# Mutating a nanobody against a RelE/ParE family toxin

The target is a RelE/ParE family toxin, or one domain of it, from a type II toxin-antitoxin system of the Bacteroidota/Chlorobiota group.

Target sequence: MKHVGVDQYWQRHDRLSPAIRKLVEHNFSVIKEYPNHPLLRLKKIDGIWSMRIGSRHRALAIEDGDTIIWFWIGTYRQYLKFIH

Starting nanobody, 125 residues: QVQLVESGGGVVQTGDSLMLSCTVSGHTFSVKNVGWFRQTPRKQREFVAAIEWSGGSTIYGNSVKGRFTVSRDNAKNMVYLRMNSLKPEDTAVYFCAVIVFSTNLLRLEDAYIYWGQGTQVTVSS

This is the structural model for those sequences.
């Protein structure tokens, strides 16, 4: 399973605080070794994967073949806009 | 993955018309919606128009409603933005972008996953 981020994902990622970026790095290191790790809280709703980043952030992805494409990251409040 | 290339930009006079094209290639079977956005150096990116790929329904931003028309040719994998009655405030870089999942959030920039590099439109007074 290959993971990639599109330009808009990285633009949002780079505006996050250093602390949140470190949690992102940690979670991606975990997903590579333990893809089903329960603390990642991976969910798929209407074709969109979400991953928990600390208590207040989420990252979103779609599947394209064997690739997971991360297209968004932001606060949980912002994430709620995608599921309503 | 989906690739997008805009074309048709240029310099025109106030009141003129211009048609932009967006060529959509790659995994086009996944495309659900195509949108047009525009960007000036001093403002955030503004929603212009969107069209549903399969059904062809359209929506427009308030500043362009009645003047701009978005259309598609699915056989050619093309989307068009016809811009009529152009004004100096329409001067911007115009981008096309795609949504590849089912949503009604067509005005939300963050829902668009793949973006073109943009084409400049300049409207002289």
């Amino acid at each position: 399973m290959k993971h990639v981020g599109v330009d808009q994902y990285w633009q949002r990622h780079d505006r996050l605080s250093p602390a949140i970026r470190k949690l992102v790095e940690h979670n991606f290191s975990v997903i590579k070794e333990y893809p089903n790790h329960p603390l990642l809280r991976l969910k798929k709703i209407d074709g969109i994967w979400s991953m928990r980043i600390g208590s207040r952030h989420r990252a979103l992805a779609i599947e394209d073949g064997d690739t997971i494409i991360w297209f968004w990251i932001g606060t949980y409040r912002q994430y709620l806009k995608f599921i309503h | 993955q989906v690739q997008l290339v805009e074309s048709g930009g240029g310099v025109v006079q106030t009141g003129d018309s211009l048609m932009l094209s967006c060529t959509v290639s790659g995994h086009t079977f996944s495309v659900k919606n195509v949108g047009w956005f525009r960007q000036t150096p001093r403002k955030q990116r503004e929603f212009v128009a969107a069209i549903e790929w399969s059904g062809g329904s359209t929506i427009y931003g308030n500043s362009v409603k009645g003047r701009f028309t978005v259309s598609r040719d699915n056989a050619k994998n093309m989307v068009y933005l016809r811009m009529n009655s152009l004004k100096p405030e329409d001067t911007a870089v115009y981008f096309c972008a795609v949504i590849v999942f089912s949503t009604n959030l067509l005005r939300l920039e963050d829902a668009y996953i793949y973006w073109g590099q943009g084409t400049q439109v300049t409207v002289s007074s």

The site spans a hydrophobic patch on the toxin (Val6, Ile48, Ile62, Phe71, Trp72 and Phe82) and the polar Gln8, Arg12 and Asp64. The nanobody meets it mainly through CDR3, with one contact from CDR1. Numbering is sequential along each chain.

All structures and outcomes here are computed, and no binding has been measured. Each mutant is built on and compared with the template, the best design so far. All mutations are in the nanobody.

## 1. F101W

Phe101, in CDR3, rests against the toxin's Ile48 and Phe71. Taken on its own, F101W appears to disfavor predicted binding. The mutant has no reliable placement on the toxin; the larger ring may be hard to accommodate in this sequence context.

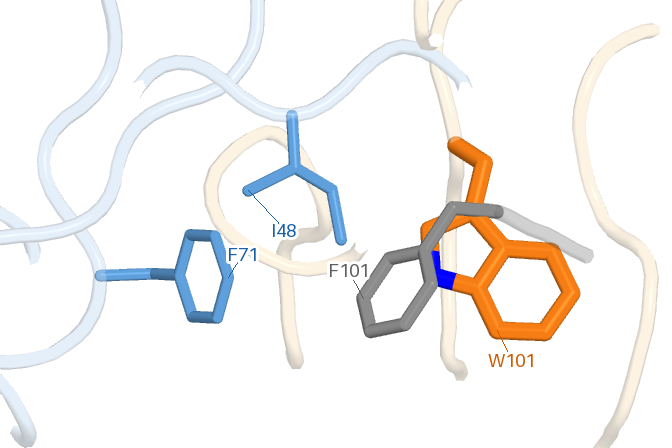
F101W laid onto the template's pose by toxin Ile48 and Phe71, with the old side chain gray, the new one orange and toxin residues blue. Here and below, any dashes link polar atoms that lie close in one sampled model; some don't hold up in repeat predictions, and the text doesn't count them.

## 2. V100M+F101W

Val100, in CDR3, grazes toxin Ile62, while Phe101 contacts Ile48 and Phe71. The double mutant is predicted to bind less tightly than the template. Its pose is uncertain, so adding methionine does not rescue tryptophan here.

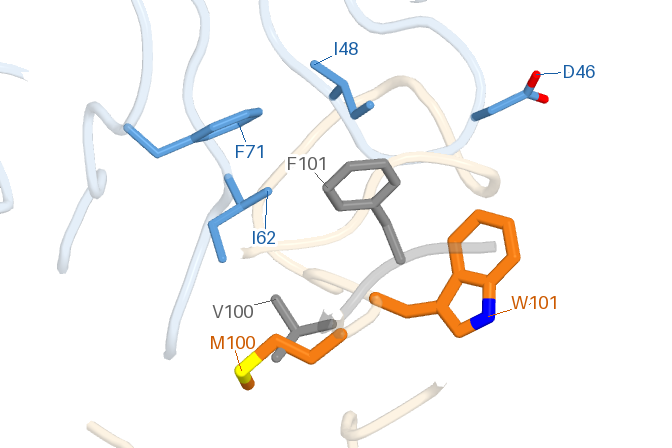
V100M+F101W laid onto the template's pose near toxin Asp46, Ile48, Ile62 and Phe71.

## 3. Y112E

Tyr112, in CDR3, makes a backbone hydrogen bond to toxin Gln8. The modelled affinity conferred by Y112E trails the template's. No dependable pose emerges. Glutamate has the same backbone, so the lost ring or added charge may matter indirectly.

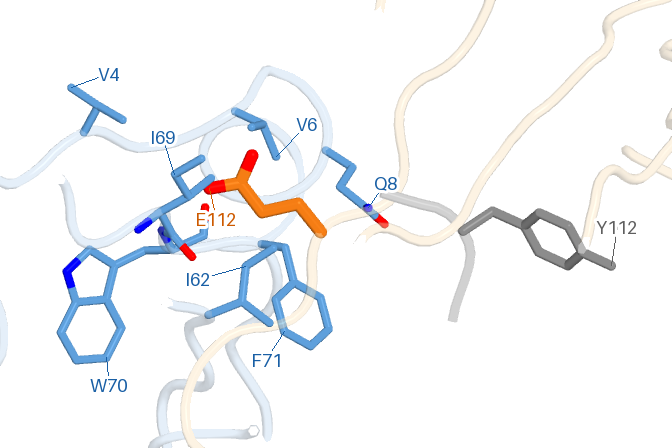
Y112E laid onto the template's pose near toxin Val6, Gln8 and Phe71.

## 4. Y112R

The same tyrosine, backbone-bonded to toxin Gln8, now becomes positively charged. I'd call Y112R a loser for predicted binding. The pose is again unresolved. Both charges fare poorly, suggesting that tyrosine itself helps shape the loop.

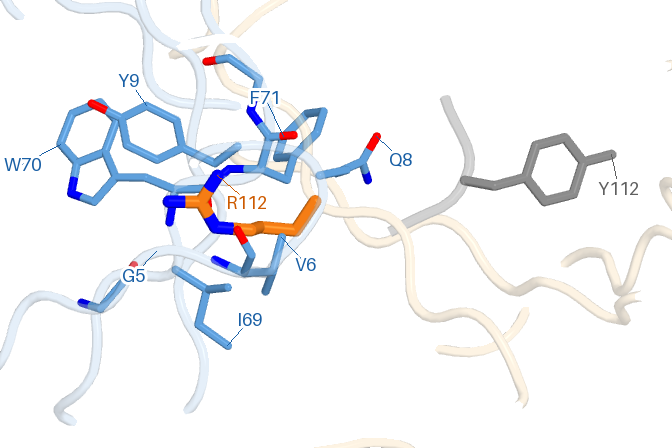
Y112R laid onto the template's pose near toxin Val6, Gln8 and Trp72.

## 5. L108Y

Leu108, in CDR3, only brushes toxin Phe82. Checked in silico, L108Y looks like an upgrade. Tyr108 lies against both Lys81 and Phe82, probably because its longer, flat side chain can cover the lysine's aliphatic stem as well as the phenyl ring. L108Y enters the template.

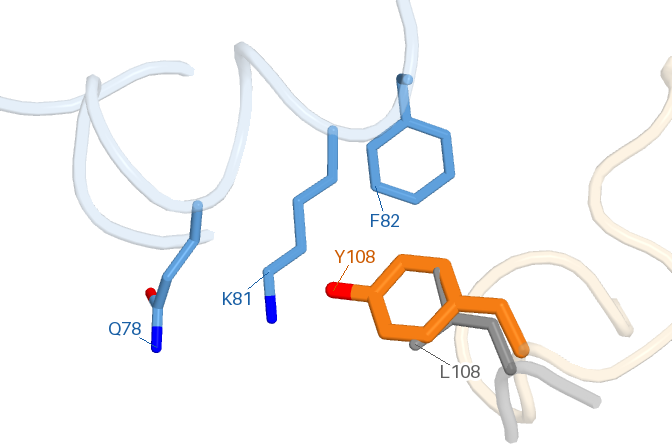
L108Y beside toxin Gln78, Lys81 and Phe82.

## 6. I113L

Ile113, in CDR3, nestles among toxin Val6, Ile62 and Phe71. With I113L logged, predicted affinity worsens sharply. The mutant finds no convincing pose. Leucine is similarly sized and hydrophobic, so isoleucine's branching next to the backbone likely matters.

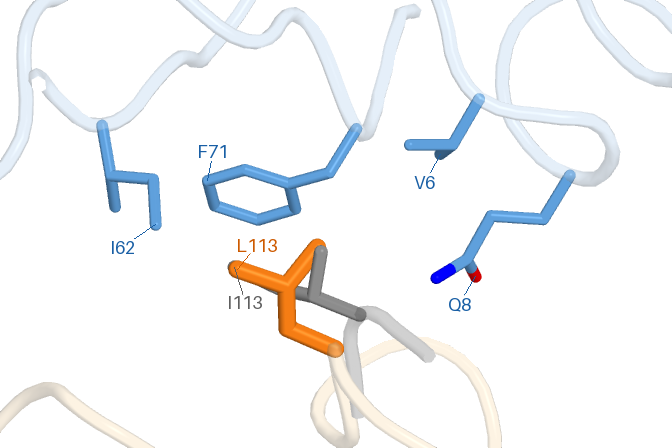
I113L among toxin Val6, Gln8, Ile62 and Phe71.

## 7. A111M

Ala111, in CDR3, makes marginal contact with toxin Phe82. On its own, A111M appears to disfavor modelled binding. Met111 does settle against Phe82, but the nanobody's His27 loses its hydrogen bond to Asp64, and Tyr108 leaves Lys81. The long side chain may shift the nanobody, costing more than it gains.

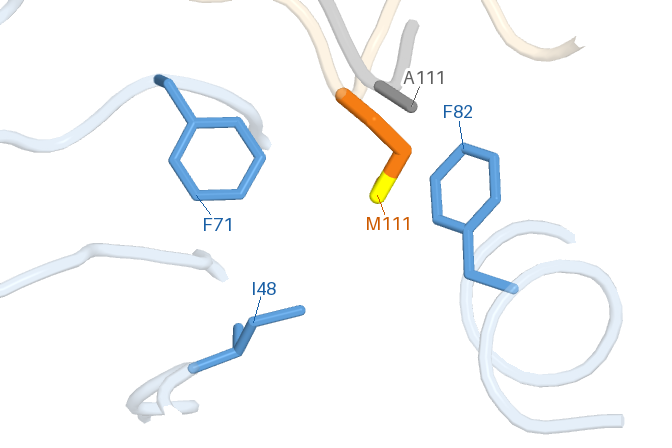
A111M near toxin Ile48, Phe71 and Phe82.

## 8. V100D+D110S

Val100 skims toxin Ile62. Asp110, also in CDR3, forms a salt bridge with Arg12, hydrogen-bonds to Trp72 and lies against Trp72 and Phe82. The mutant is predicted to bind far less tightly than the template. It has no trustworthy pose. A charge beside hydrophobic Ile62 or the removal of Arg12's partner could each be responsible.

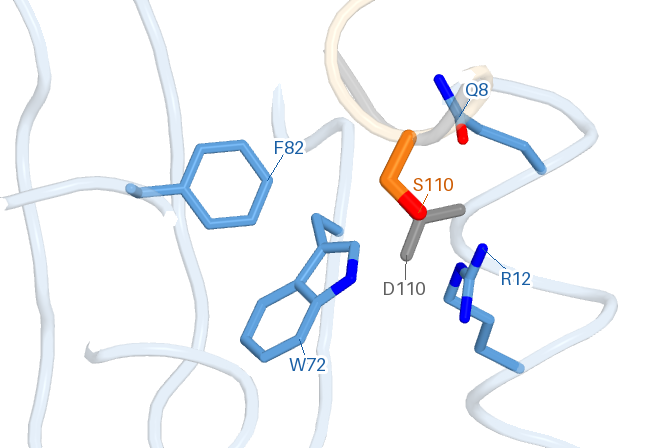
D110S laid onto the template's pose by toxin Gln8, Arg12, Trp72 and Phe82.

## 9. H27A

His27, in CDR1, hydrogen-bonds to toxin Asp64. The computed affinity with H27A roughly equals the template's. Ala27 makes no lasting contact, so that bond seems dispensable. The template keeps His27.

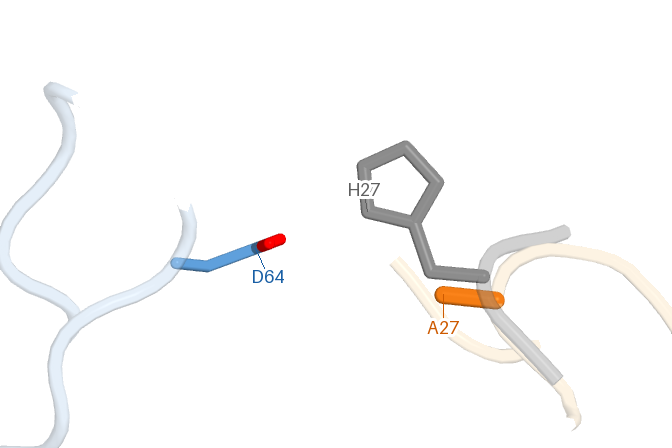
H27A near toxin Asp64.

## 10. V100M

Val100, at the fringe of toxin Ile62, now changes alone. I'd call V100M a big winner for predicted binding. Met100 sits against Ile62, and the nanobody's Asp110 gains packing with Arg12. The longer, flexible side chain probably reaches hydrophobic surface that valine hardly can. V100M joins L108Y in the template.

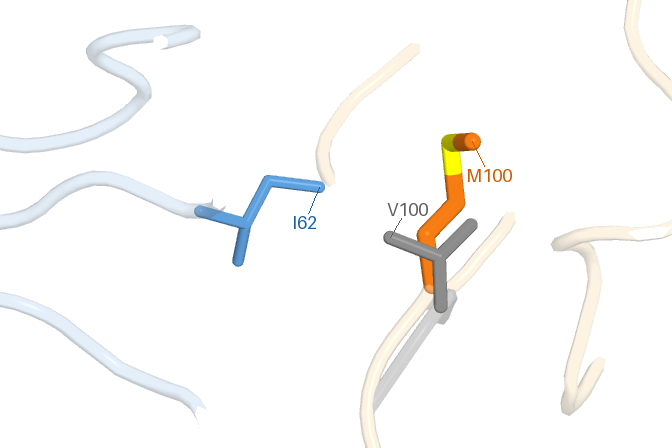
V100M beside toxin Ile62.

## 11. N104T+Y108L

Asn104, in CDR3, has no persistent toxin contact, while Tyr108 covers Lys81 and Phe82. Checked in silico, N104T+Y108L looks like a major downgrade. No pose is well supported. Undoing the gain from mutant 5 plausibly contributes, but the threonine's share is unknown.

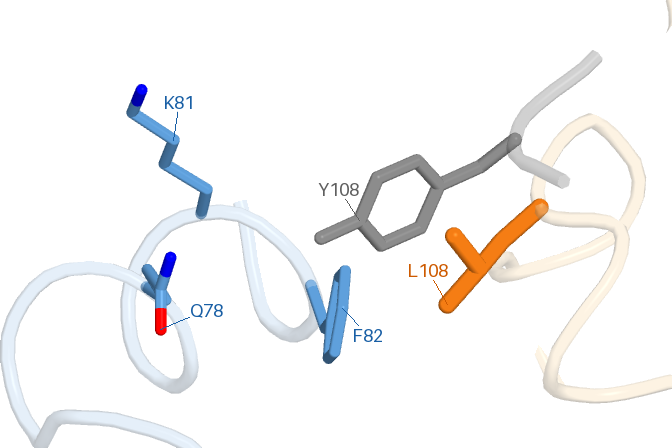
Y108L near toxin Gln78, Lys81 and Phe82.

## 12. F101K

In this template, Phe101 touches toxin Ile48, Ile62 and Phe71. With F101K logged, expected affinity drops steeply. The mutant cannot be placed reliably, perhaps because a charged amine is costly to bury among these nonpolar residues.

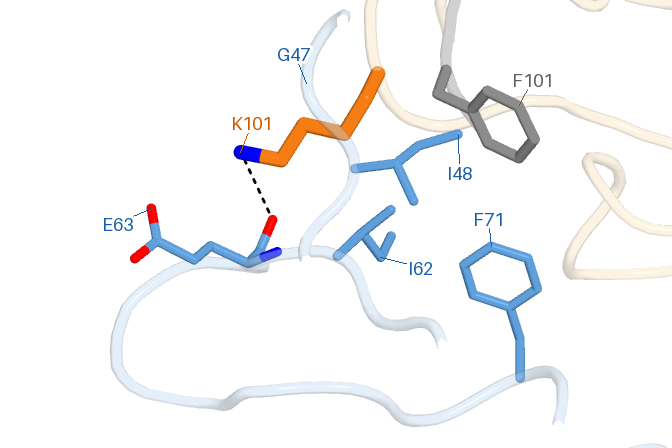
F101K near toxin Ile48, Ile62, Glu63 and Phe71.

## 13. F101L

The same ring, set against toxin Ile48, Ile62 and Phe71, gives way to an aliphatic side chain. Taken alone, F101L appears to strongly disfavor predicted binding. Its placement is uncertain too. Hydrophobicity seems insufficient here without a broad aromatic face.

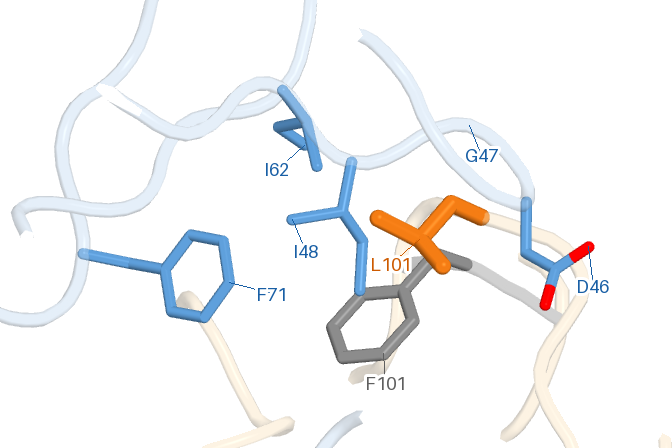
F101L near toxin Ile48, Ile62 and Phe71.

## 14. D110L+Y114W

Asp110 pairs with toxin Arg12, hydrogen-bonds to Trp72 and packs against both and Phe82. Tyr114, in CDR3, leans on Val6. The modelled complex is much weaker than the template's. No credible pose results. Leucine cannot make either polar interaction, though the bulkier Trp114 may also contribute.

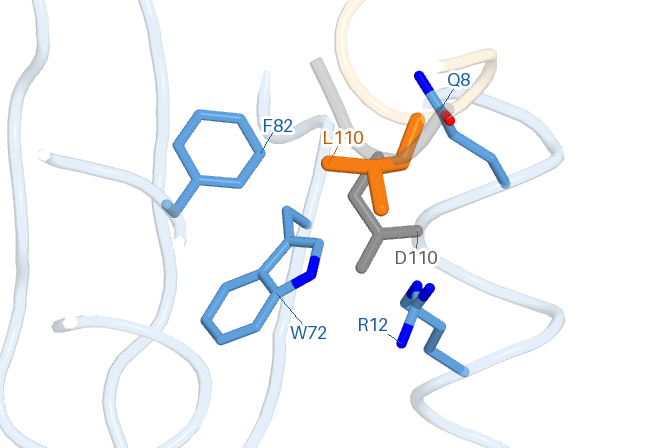
D110L near toxin Gln8, Arg12, Trp72 and Phe82.

## 15. A111V

Ala111 just reaches toxin Phe82. The predicted affinity with A111V is about level with the template's. Val111 packs against Phe82 and the nanobody's Ile113 regains a backbone hydrogen bond to Gln8 present in the starting design, but Asp110 loses its packing with Arg12. These changes may cancel, and Ala111 stays.

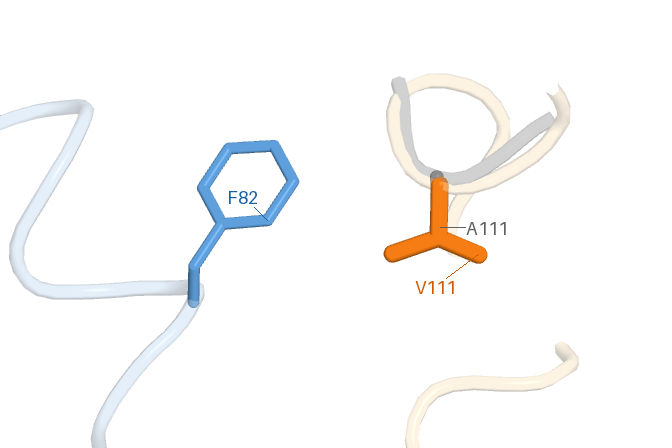
A111V beside toxin Phe82.

## 16. D110W

Asp110, which engages toxin Arg12, Trp72 and Phe82, is now replaced alone. I'd call D110W a heavy loser for computed binding. Trp110 retains only Phe82, and the nanobody's Tyr108 comes away from Lys81 and Phe82. The indole cannot form the salt bridge and probably crowds the neighboring loop.

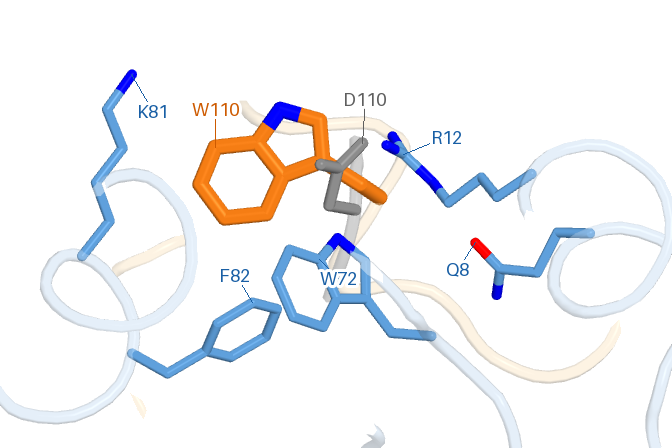
D110W near toxin Arg12, Trp72, Lys81 and Phe82.

## 17. F101W+D110E

Phe101 contacts toxin Ile48, Ile62 and Phe71, and Asp110 contacts Arg12, Trp72 and Phe82. Checked in silico, F101W+D110E looks like an upgrade. Trp101 keeps all three partners, adds Gly47 and hydrogen-bonds to the backbone of Asp46, presumably through its indole NH. Glu110 gives up Phe82 but preserves the packing and polar bonds with Arg12 and Trp72.

Tryptophan fared worse in mutants 1 and 2, so it may depend on Glu110, Tyr108 or both. Neither mutation is tested alone on this template, so neither gets individual credit. Both are carried forward.

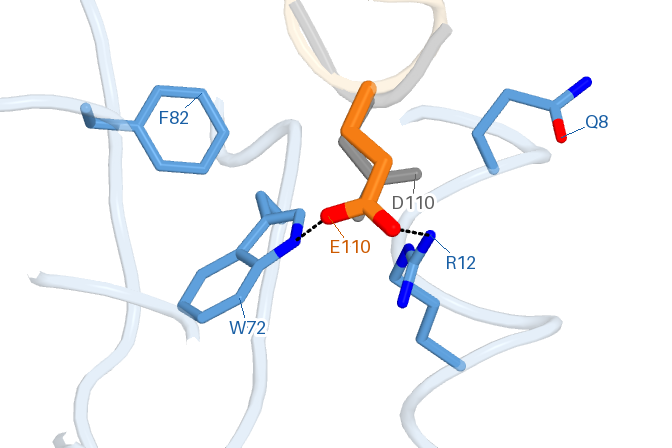
D110E beside toxin Gln8, Arg12, Trp72 and Phe82.

## 18. L105Y+Y114H

Leu105, in CDR3, rests on toxin Phe82, and Tyr114 on Val6. With L105Y+Y114H logged, predicted affinity worsens greatly. The pose is poorly defined. Tyrosine might crowd Phe82, or the smaller, more polar histidine might cover Val6 less well; the pair cannot separate these possibilities.

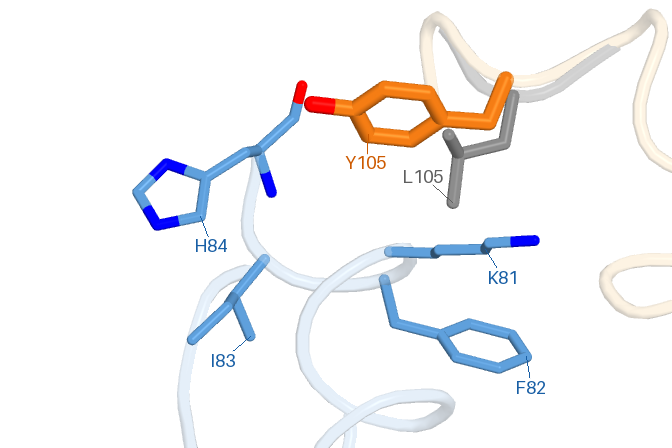
L105Y laid onto the template's pose near toxin Lys81, Phe82, Ile83 and His84.

## 19. Y112W

Tyr112 has no consistent toxin contact in this template. By itself, Y112W appears to strongly disfavor modelled binding. No reliable pose remains. The contacts do not explain this, though three unfavorable replacements suggest a structural role for tyrosine.

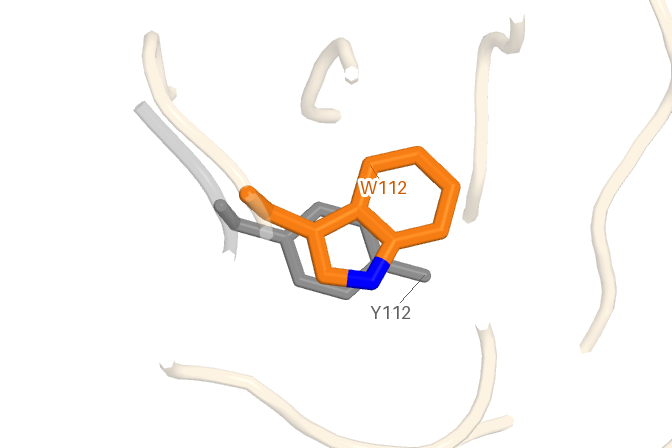
Y112W, with no toxin residue close enough to be drawn.

## What the toxin wants from a binder

The best design is mutant 17, carrying V100M+F101W+L108Y+D110E. It is predicted to bind far better than the starting nanobody, with a confidently modelled interface.

Final sequence: QVQLVESGGGVVQTGDSLMLSCTVSGHTFSVKNVGWFRQTPRKQREFVAAIEWSGGSTIYGNSVKGRFTVSRDNAKNMVYLRMNSLKPEDTAVYFCAVIMWSTNLLRYEEAYIYWGQGTQVTVSS

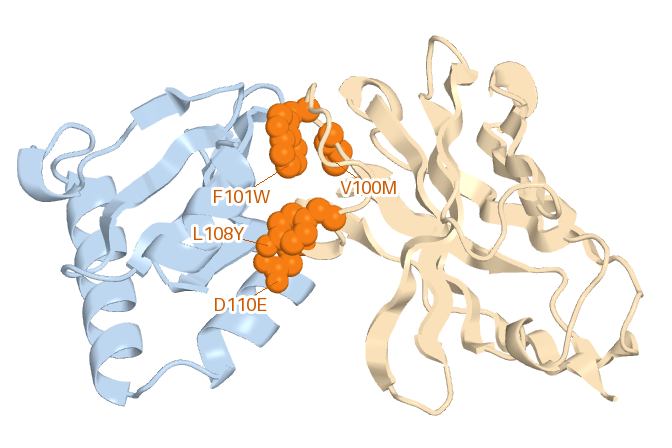
The whole final complex, with the toxin pale blue, the nanobody pale orange and side chains that differ from the start as orange spheres.

The predictions favor a CDR3 that fits the toxin's hydrophobic patch closely. Nanobody position 101 needs an aromatic ring over Ile48, Ile62 and Phe71: phenylalanine, or tryptophan in the company of Met100, Tyr108 and Glu110. Methionine at 100 gives the largest single predicted gain, although its Ile62 contact is not a steady feature of the final model. Position 113 prefers isoleucine against Val6, Ile62 and Phe71, and position 108 prefers tyrosine over Lys81 and Phe82.

At 110, the predictions favor a carboxylate that bonds to the toxin's Arg12 and Trp72. The nanobody's Leu105 and Tyr114 cover Phe82 and Val6, and are changed only in unfavorable double mutants. Its His27 and Ser30 hydrogen-bond to Asp64 in the final model, though the histidine seems expendable.

The changes to avoid, by these predictions, are lysine or leucine at 101, losing the acid at 110, methionine at 111, leucine at 113, and charged residues or tryptophan in place of Tyr112.